# A nanobody against an ACB domain-containing protein

The nanobody covers a mostly helical surface of its target, an ACB domain-containing protein, where methionines and other hydrophobic residues lie among charged side chains.

Target: MSDLKKQFEKAAKDIMSLADRPDNDTMLRLYGLYKQGSEGDVKGPKPGFFDFVGTAKYEAWEKMAGTDSEQAMKKYVDLVKKLVG

Starting nanobody: QWQLVESGGGLVQAGGSLRLSCTASGHTIFIEEMGWYRQTAGNEREWVALIDHDGSTRYADSVKGRFTISRDNAKNTVYLQMNSLKPEDTAVYYCAAEGYVFDGGKHWGQGTPVTVSS

Co-folded model of the target and the binder:
């Protein structure tokens, strides 16, 4: 397992210790970077428009399409470090 | 990770009322939306009532005007007040929560059965 992948997995655990809720844009950026890093470009059916949270998550992931997975992992790690301190 | 614990289901006569509760524990600061789905045998879970972090509510047409969802942020608890119950409201009711931080979509409670007899 690469050092970056280990850092990525650690960041996913570390975010669980966050005491203050980030704003929605930050949480969606965390989600999009996580999905791009772990699964690559967006796939699967888009949720129904009435599913507000699911649609926002899908769109946040979709916005990352074309981003290299390792670059997404690095950005995720950096963002989590900024939030957790 | 977080956990959802439901209560308040049971048997009730048509026209009666029940109040369901669901308490979230764990990393609850990441929850954006909580609410209730219901399921009958052989069918998919269907959306019933949802409340977001800001307190905005949404209801399925079939329950609008009869069910009220509310949230007590201090207790991390959502309530579903079900009035004027009908036999077609009979289902297993599931508390659901979803946030933006985690992969895996909605998190579900264990389910609480509601039976409305005529």
């Amino acid at each position: 397992m690469s050092d970056l992948k280990k850092q990525f997995e650690k960041a996913a655990k570390d975010i669980m210790s966050l005491a203050d809720r980030p704003d929605n844009d930050t949480m969606l950026r965390l989600y999009g970077l996580y999905k791009q890093g772990s699964e690559g470009d967006v796939k699967g059916p888009k949720p129904g428009f009435f599913d507000f949270v699911g649609t926002a998550k899908y769109e946040a992931w979709e916005k990352m399409a074309g981003t290299d997975s390792e670059q997404a992992m690095k950005k995720y790690v950096d963002l989590v470090k900024k939030l957790v301190g | 990770q977080w956990q959802l614990v439901e209560s308040g289901g049971g048997l009730v006569q048509a026209g009666g009322s029940l109040r369901l509760s669901c308490t979230a524990s764990g990393h609850t600061i990441f929850i954006e939306e909580m609410g209730w789905y219901r399921q009958t045998a052989g069918n998919e879970r269907e959306w019933v009532a949802l409340i977001d972090h800001d307190g905005s509510t949404r209801y399925a047409d079939s329950v609008k005007g009869r069910f009220t969802i509310s949230r007590d942020n201090a207790k991390n608890t959502v309530y579903l007040q079900m009035n004027s119950l009908k036999p077609e409201d009979t289902a297993v009711y599931y508390c659901a929560a979803e946030g933006y931080v985690f992969d895996g979509g909605k998190h579900w409670g264990q389910g609480t059965p509601v039976t409305v007899s005529s």

All structures and binding effects here are computed rather than measured, and may be mistaken. Numbering is sequential along each chain. Mutations always belong to the binder, and residues with three-letter names belong to the target unless marked otherwise. Each round modifies the current lead, initially the starting nanobody.

## Across the three binding loops

Problem 1. Binder Ile29 touches Ala19 through Arg21, position 58 Phe50 and Phe52, 101 Ile15 and Met27, and 103 Lys35. How does I29R/R58K/V101A/D103E affect complex formation?

Solution. It is predicted to be about the same, so the lead stays. Binder Arg29 hydrogen-bonds to the Met16 and Leu18 backbones, perhaps offsetting a lost salt bridge to Lys35.

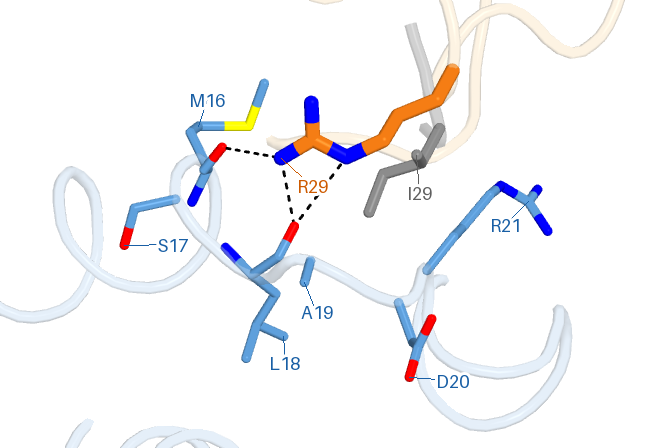
I29R near Met16 and Leu18, with the old side chain gray, the new one orange and target residues blue. Throughout, dashed lines are the polar contacts of just the one model drawn; a bond that most other predictions lack is treated as absent in the text.

Problem 2. Binder His27 contacts Met16, position 98 pairs with Lys57, 100 covers Met27 and Leu28, and 105 grazes Lys57. Is H27Y/E98N/Y100W/G105W tolerated without loss of affinity?

Solution. No, predicted affinity falls, and no reliable complex emerges. Added bulk or the lost charge may be responsible.

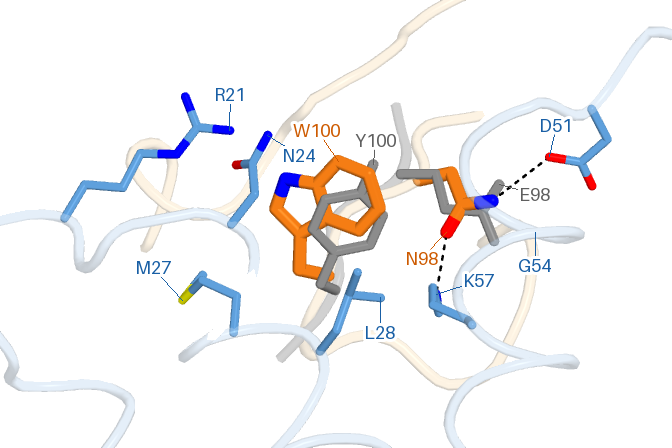
Y100W and E98N beside Met27, Leu28 and Lys57.

Problem 3. Binder positions 29, 30 and 33 touch Arg21, Met16 and Val53 respectively, while the backbone at 99 bonds to Lys57. Does I29P/F30I/E33R/G99L bind worse than the current lead?

Solution. Yes, far worse by prediction, with its placement uncertain. Adding proline and removing glycine could distort the loops.

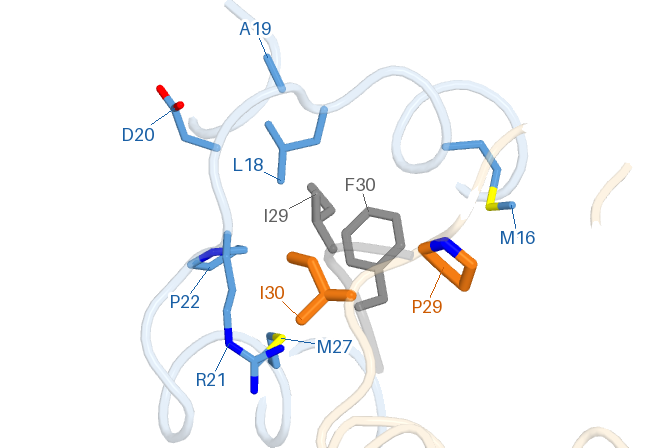
F30I and I29P near Met16 and Arg21, overlaid on the earlier design's pose.

Problem 4. Binder His27 hydrogen-bonds to Met16, as the backbones at 29 and 99 do to Arg21 and Lys57. Which binds more strongly, H27I/I29F/G99W or the current lead?

Solution. The lead is predicted to. The variant cannot be placed confidently; its new rings may be hard to accommodate.

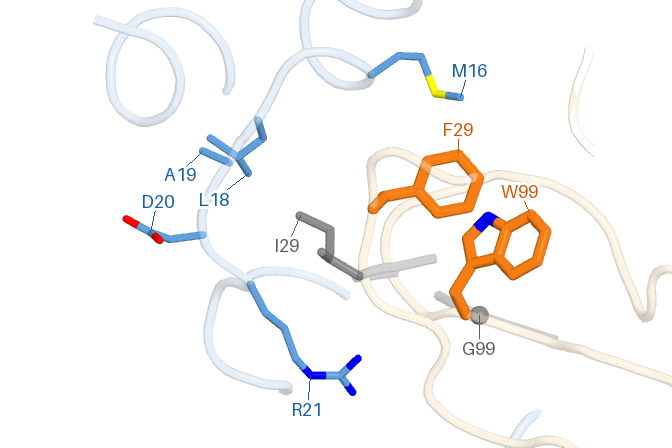
I29F and G99W on the earlier design's pose, with Met16 and Arg21.

Problem 5. Binder Arg58 bonds to the Phe50 backbone, position 100 covers Leu28, and 106 pairs with Asp51. What does R58E/Y100W/K106N do to complex formation?

Solution. It is predicted to be strongly disfavoured, with no dependable structure. Removing positive charge around acidic Asp51 is one plausible cost.

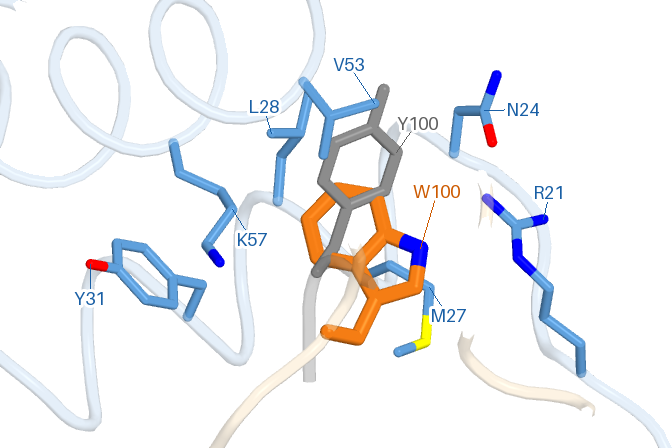
Y100W among Met27, Leu28 and Val53.

Problem 6. Binder Tyr100 spans Asn24, Met27, Leu28, Val53 and Lys57, while position 102 rests on Met16. Does affinity survive Y100V/F102W intact?

Solution. No, computed affinity drops and the geometry is unresolved. Valine may be too short to replace the ring.

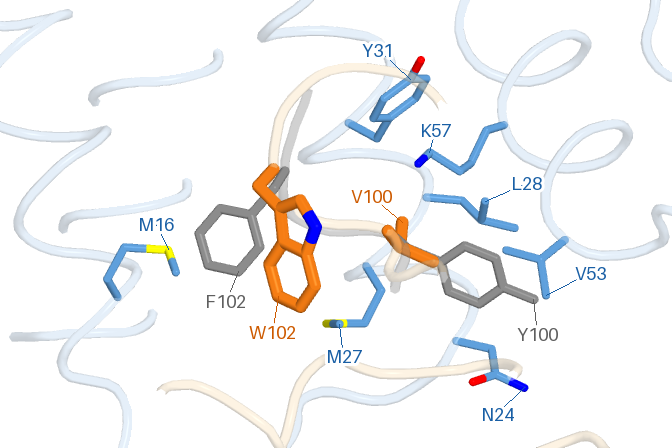
Y100V and F102W with Met16, Met27 and Leu28.

Problem 7. Binder Asp54 has no steady partner, while binder Tyr100 lies against Leu28 and Lys57. Is D54S/Y100R a worse binder than the current lead?

Solution. Yes, it is predicted to be worse. No trustworthy pose shows why, but arginine may suit neither the hydrophobic patch nor the nearby lysine.

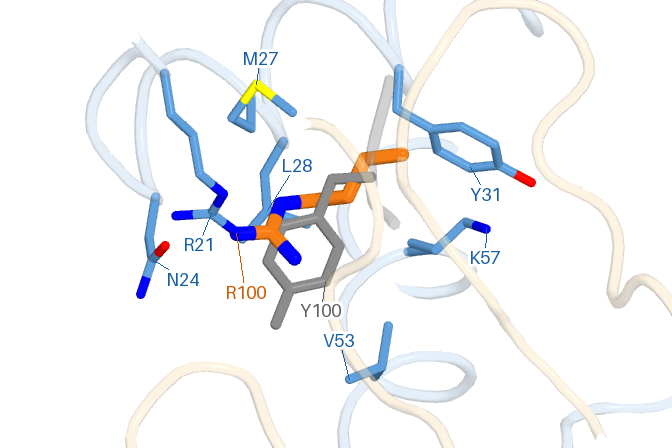
Y100R near Arg21, Leu28 and Lys57.

Problem 8. The binder's Ile29 and His53 both lean on Arg21. How does I29D/H53Y rank against the current lead?

Solution. Their predicted binding is about equivalent, and the lead stays. Binder Asp29 only brushes Arg21 and position 53 loses steady contact, suggesting that this packing is dispensable.

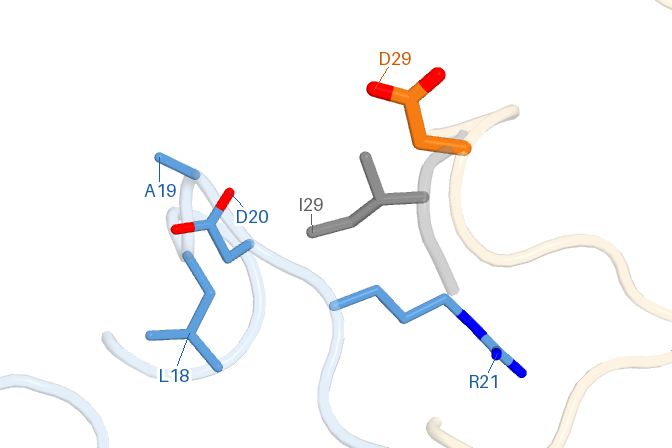
I29D beside Ala19, Asp20 and Arg21.

Problem 9. Binder Val101 touches Ile15 and Met27, position 102 meets Met16, and 105 skims Lys57. How does complex formation respond to V101P/F102Y/G105A?

Solution. It is predicted to be heavily disfavoured, with no convincing arrangement. Proline may force an unsuitable shape on CDR3, the third binding loop.

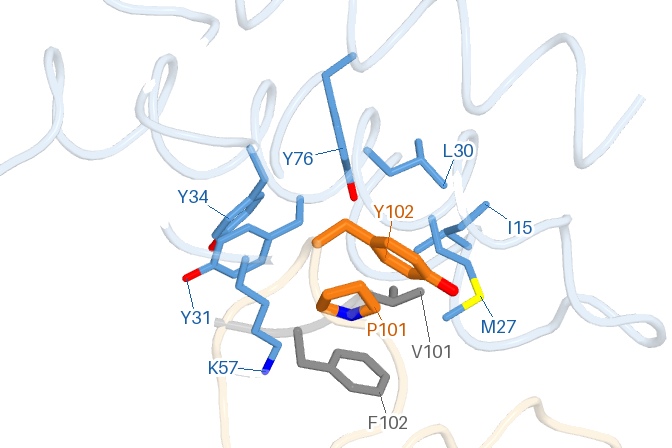
V101P and F102Y near Ile15, Met27 and Tyr31.

## Around Arg21 and Lys57

Problem 10. Binder Glu32 forms a salt bridge with Arg21, position 53 touches the same arginine, and the backbone at 99 bonds to Lys57. Is E32Q/H53Y/G99Q tolerated?

Solution. Yes, predicted affinity even improves greatly, and this becomes the current lead. Binder Gln32 hydrogen-bonds to Arg21, while 53 and 99 keep their contacts. Binder Phe30 gains Pro22 and Met27, and binder Val101 gains Leu30. The loops may seat better, though no single mutation can take the credit.

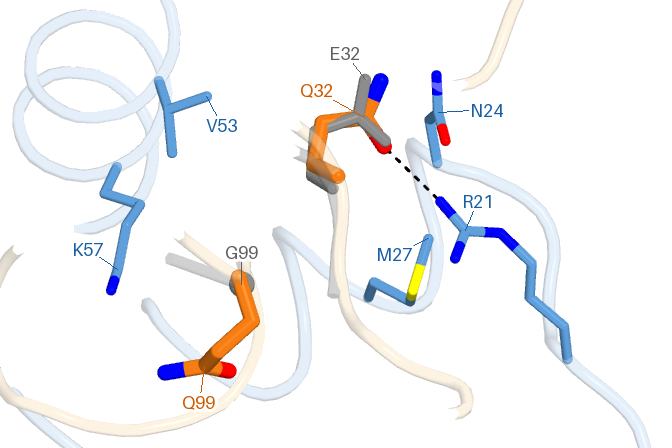
E32Q and G99Q with Arg21, Val53 and Lys57.

Problem 11. Binder Gln32 bonds to Arg21, and the backbone of binder Gln99 to Lys57. Is Q32E/Q99E worse at binding than the current lead?

Solution. Yes, it is modelled as far worse. Position 32 regains its salt bridge, 99 forms none, and binder His27 loses its bond to Met16. Stripping water from an unpaired charge might be costly, but the contacts hardly explain so large a drop.

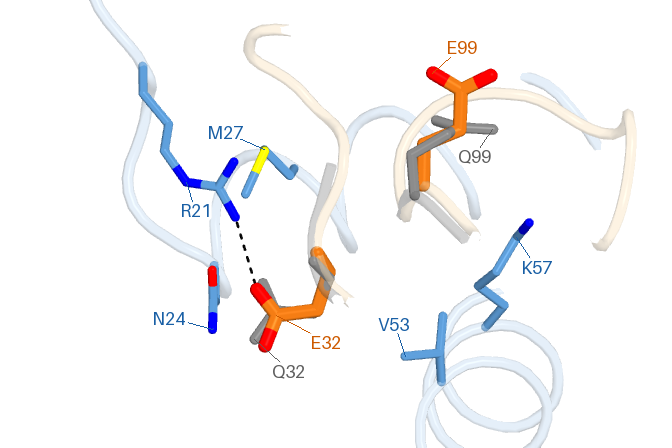
Q32E and Q99E near Arg21 and Lys57.

Problem 12. Binder His27 bonds to Met16, position 53 touches Arg21, 99 bonds to Lys57, and 100 reaches from Leu28 across to Lys57. Which binds more strongly, H27V/Y53H/Q99E/Y100L or the current lead?

Solution. The variant is predicted to be stronger and takes over. Positions 27 and 53 still touch Met16 and Arg21. Binder Leu100 keeps only Asn24, Met27 and Leu28, and binder Glu99 now makes a salt bridge with Lys57. The smaller leucine may leave room for that pairing.

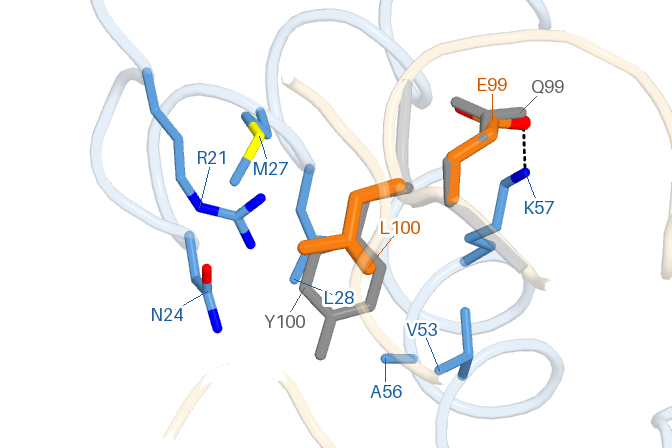
Y100L and Q99E beside Met27, Leu28 and Lys57.

## The hydrophobic patches and their charged neighbours

Problem 13. Binder His53 touches Arg21, position 58 Phe50 and Phe52, and 101 Met27 and Leu30. What happens to complex formation with H53Q/R58A/V101F?

Solution. It is predicted to be sharply disfavoured, and no clear binding mode appears. Phenylalanine may overfill the space beside Met27.

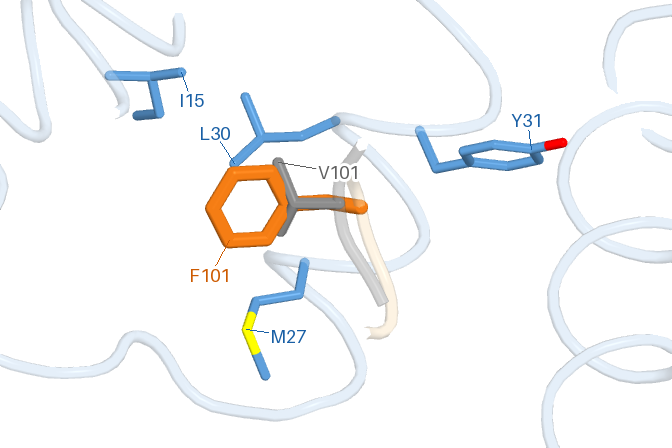
V101F among Ile15, Met27, Leu30 and Tyr31.

Problem 14. Binder Arg58 contacts Phe50 and Phe52, and binder Phe102 lies against Ile15 and Met16. Can R58V/F102L be made without losing affinity?

Solution. Yes, predicted affinity is about unchanged, and the lead stays. Those contacts vanish, but the backbone at 102 still bonds to Lys57 and position 103 gains Tyr34. Neither original side chain seems essential.

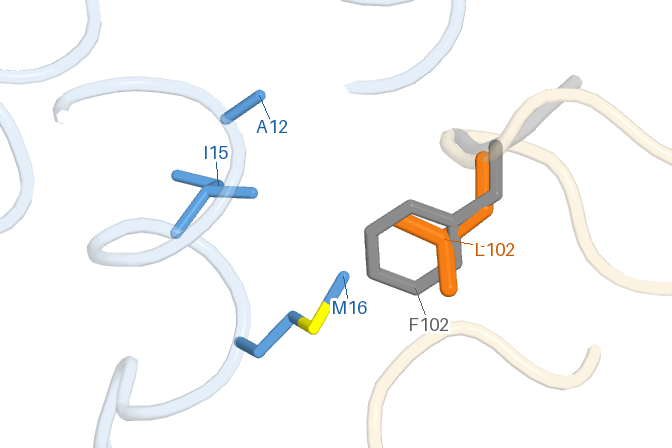
F102L near Ala12, Ile15 and Met16.

Problem 15. Binder Gln32 hydrogen-bonds to Arg21, and binder Glu99 pairs with Lys57. Does Q32E/E99D bind worse than the current lead?

Solution. No, it is predicted to bind better and is carried forward. Binder Glu32 forms a salt bridge with Arg21, while the binder's Asp99 and Glu98 both pair with Lys57. The shorter acid may help them share that lysine. Since Q32E also features in round 11, its effect may depend on its neighbours.

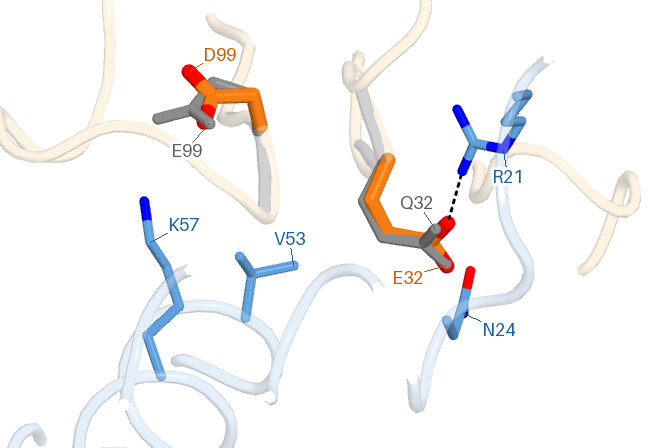
Q32E and E99D with Arg21 and Lys57.

Problem 16. Binder Glu32 pairs with Arg21, position 101 touches Met27, and 103 pairs with Lys35. Where does E32D/V101I/D103G rank against the current lead?

Solution. The lead is expected to bind far more strongly. The variant's placement is uncertain; weakened salt bridges or crowding at 101 could contribute.

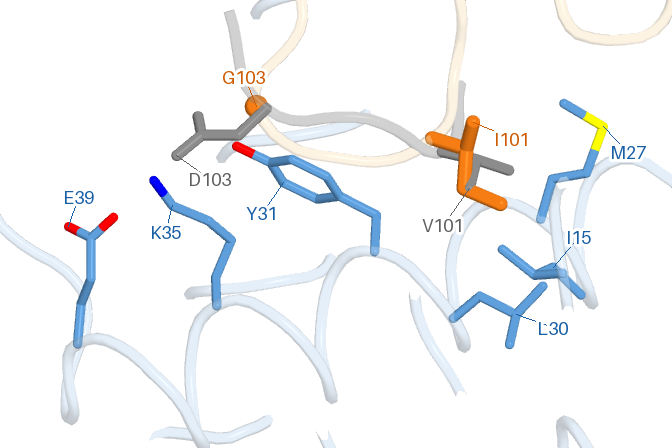
V101I and D103G near Met27, Leu30 and Lys35.

Problem 17. Binder Leu100 covers Asn24, Met27 and Leu28, and binder Asp103 pairs with Lys35. What effect does L100I/D103I have on complex formation?

Solution. It is predicted to be strongly disfavoured. Position 100 loses Asn24, 103 touches Tyr34 and Lys35 without a salt bridge, and binder Asp99 loses its bridge to Lys57. Branching close to the backbone may shift the loop.

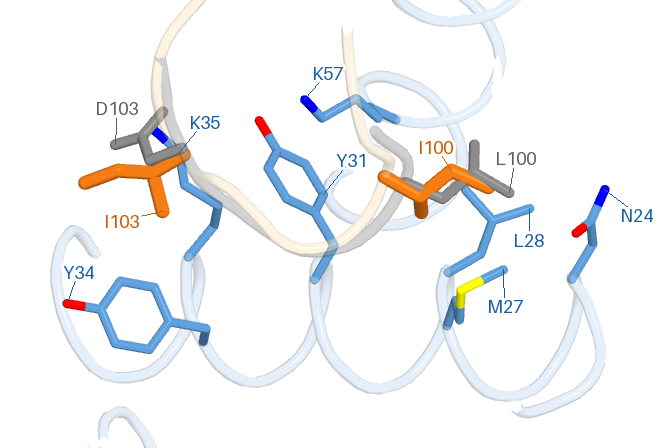
L100I and D103I with Met27, Leu28, Tyr34 and Lys35.

## The whole interface

The best design comes from round 15. It carries H27V/G99D/Y100L relative to the start and is predicted to bind far better, with a confidently modelled interface.

Final nanobody: QWQLVESGGGLVQAGGSLRLSCTASGVTIFIEEMGWYRQTAGNEREWVALIDHDGSTRYADSVKGRFTISRDNAKNTVYLQMNSLKPEDTAVYYCAAEDLVFDGGKHWGQGTPVTVSS

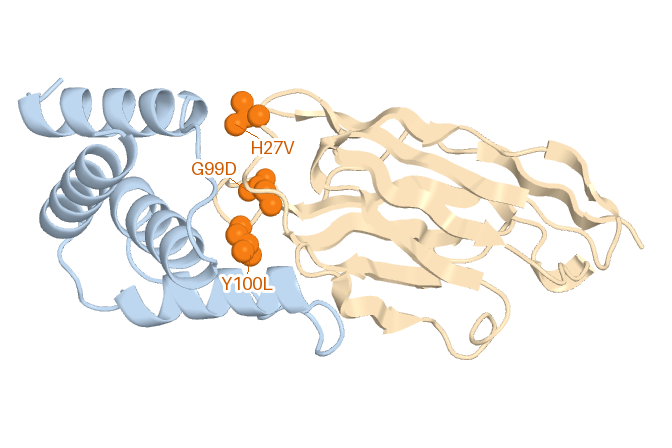
The final complex, with the target pale blue, the binder pale orange and side chains that differ from the start as orange spheres.

What, then, does this target want? The predictions favour hydrophobic packing around Met27, flanked by acids that meet the target's positive charges. On the binder, Phe30, Leu100 and Val101 supply the packing. Acids at 98 and 99 share Lys57, aspartate at 103 meets Lys35, and lysine at 106 answers Asp51. Glutamate or glutamine at 32 engages Arg21, depending on context. Binder positions 29, 53, 58 and 102 accept some substitutions.

The predictions lean against proline in these loops, large hydrophobic residues at 99, anything bigger than valine at 101, and loss of the acid at 103. At 100, they favour leucine or tyrosine over tryptophan, arginine, valine or isoleucine. Because every round combines mutations, each of these preferences remains an inference.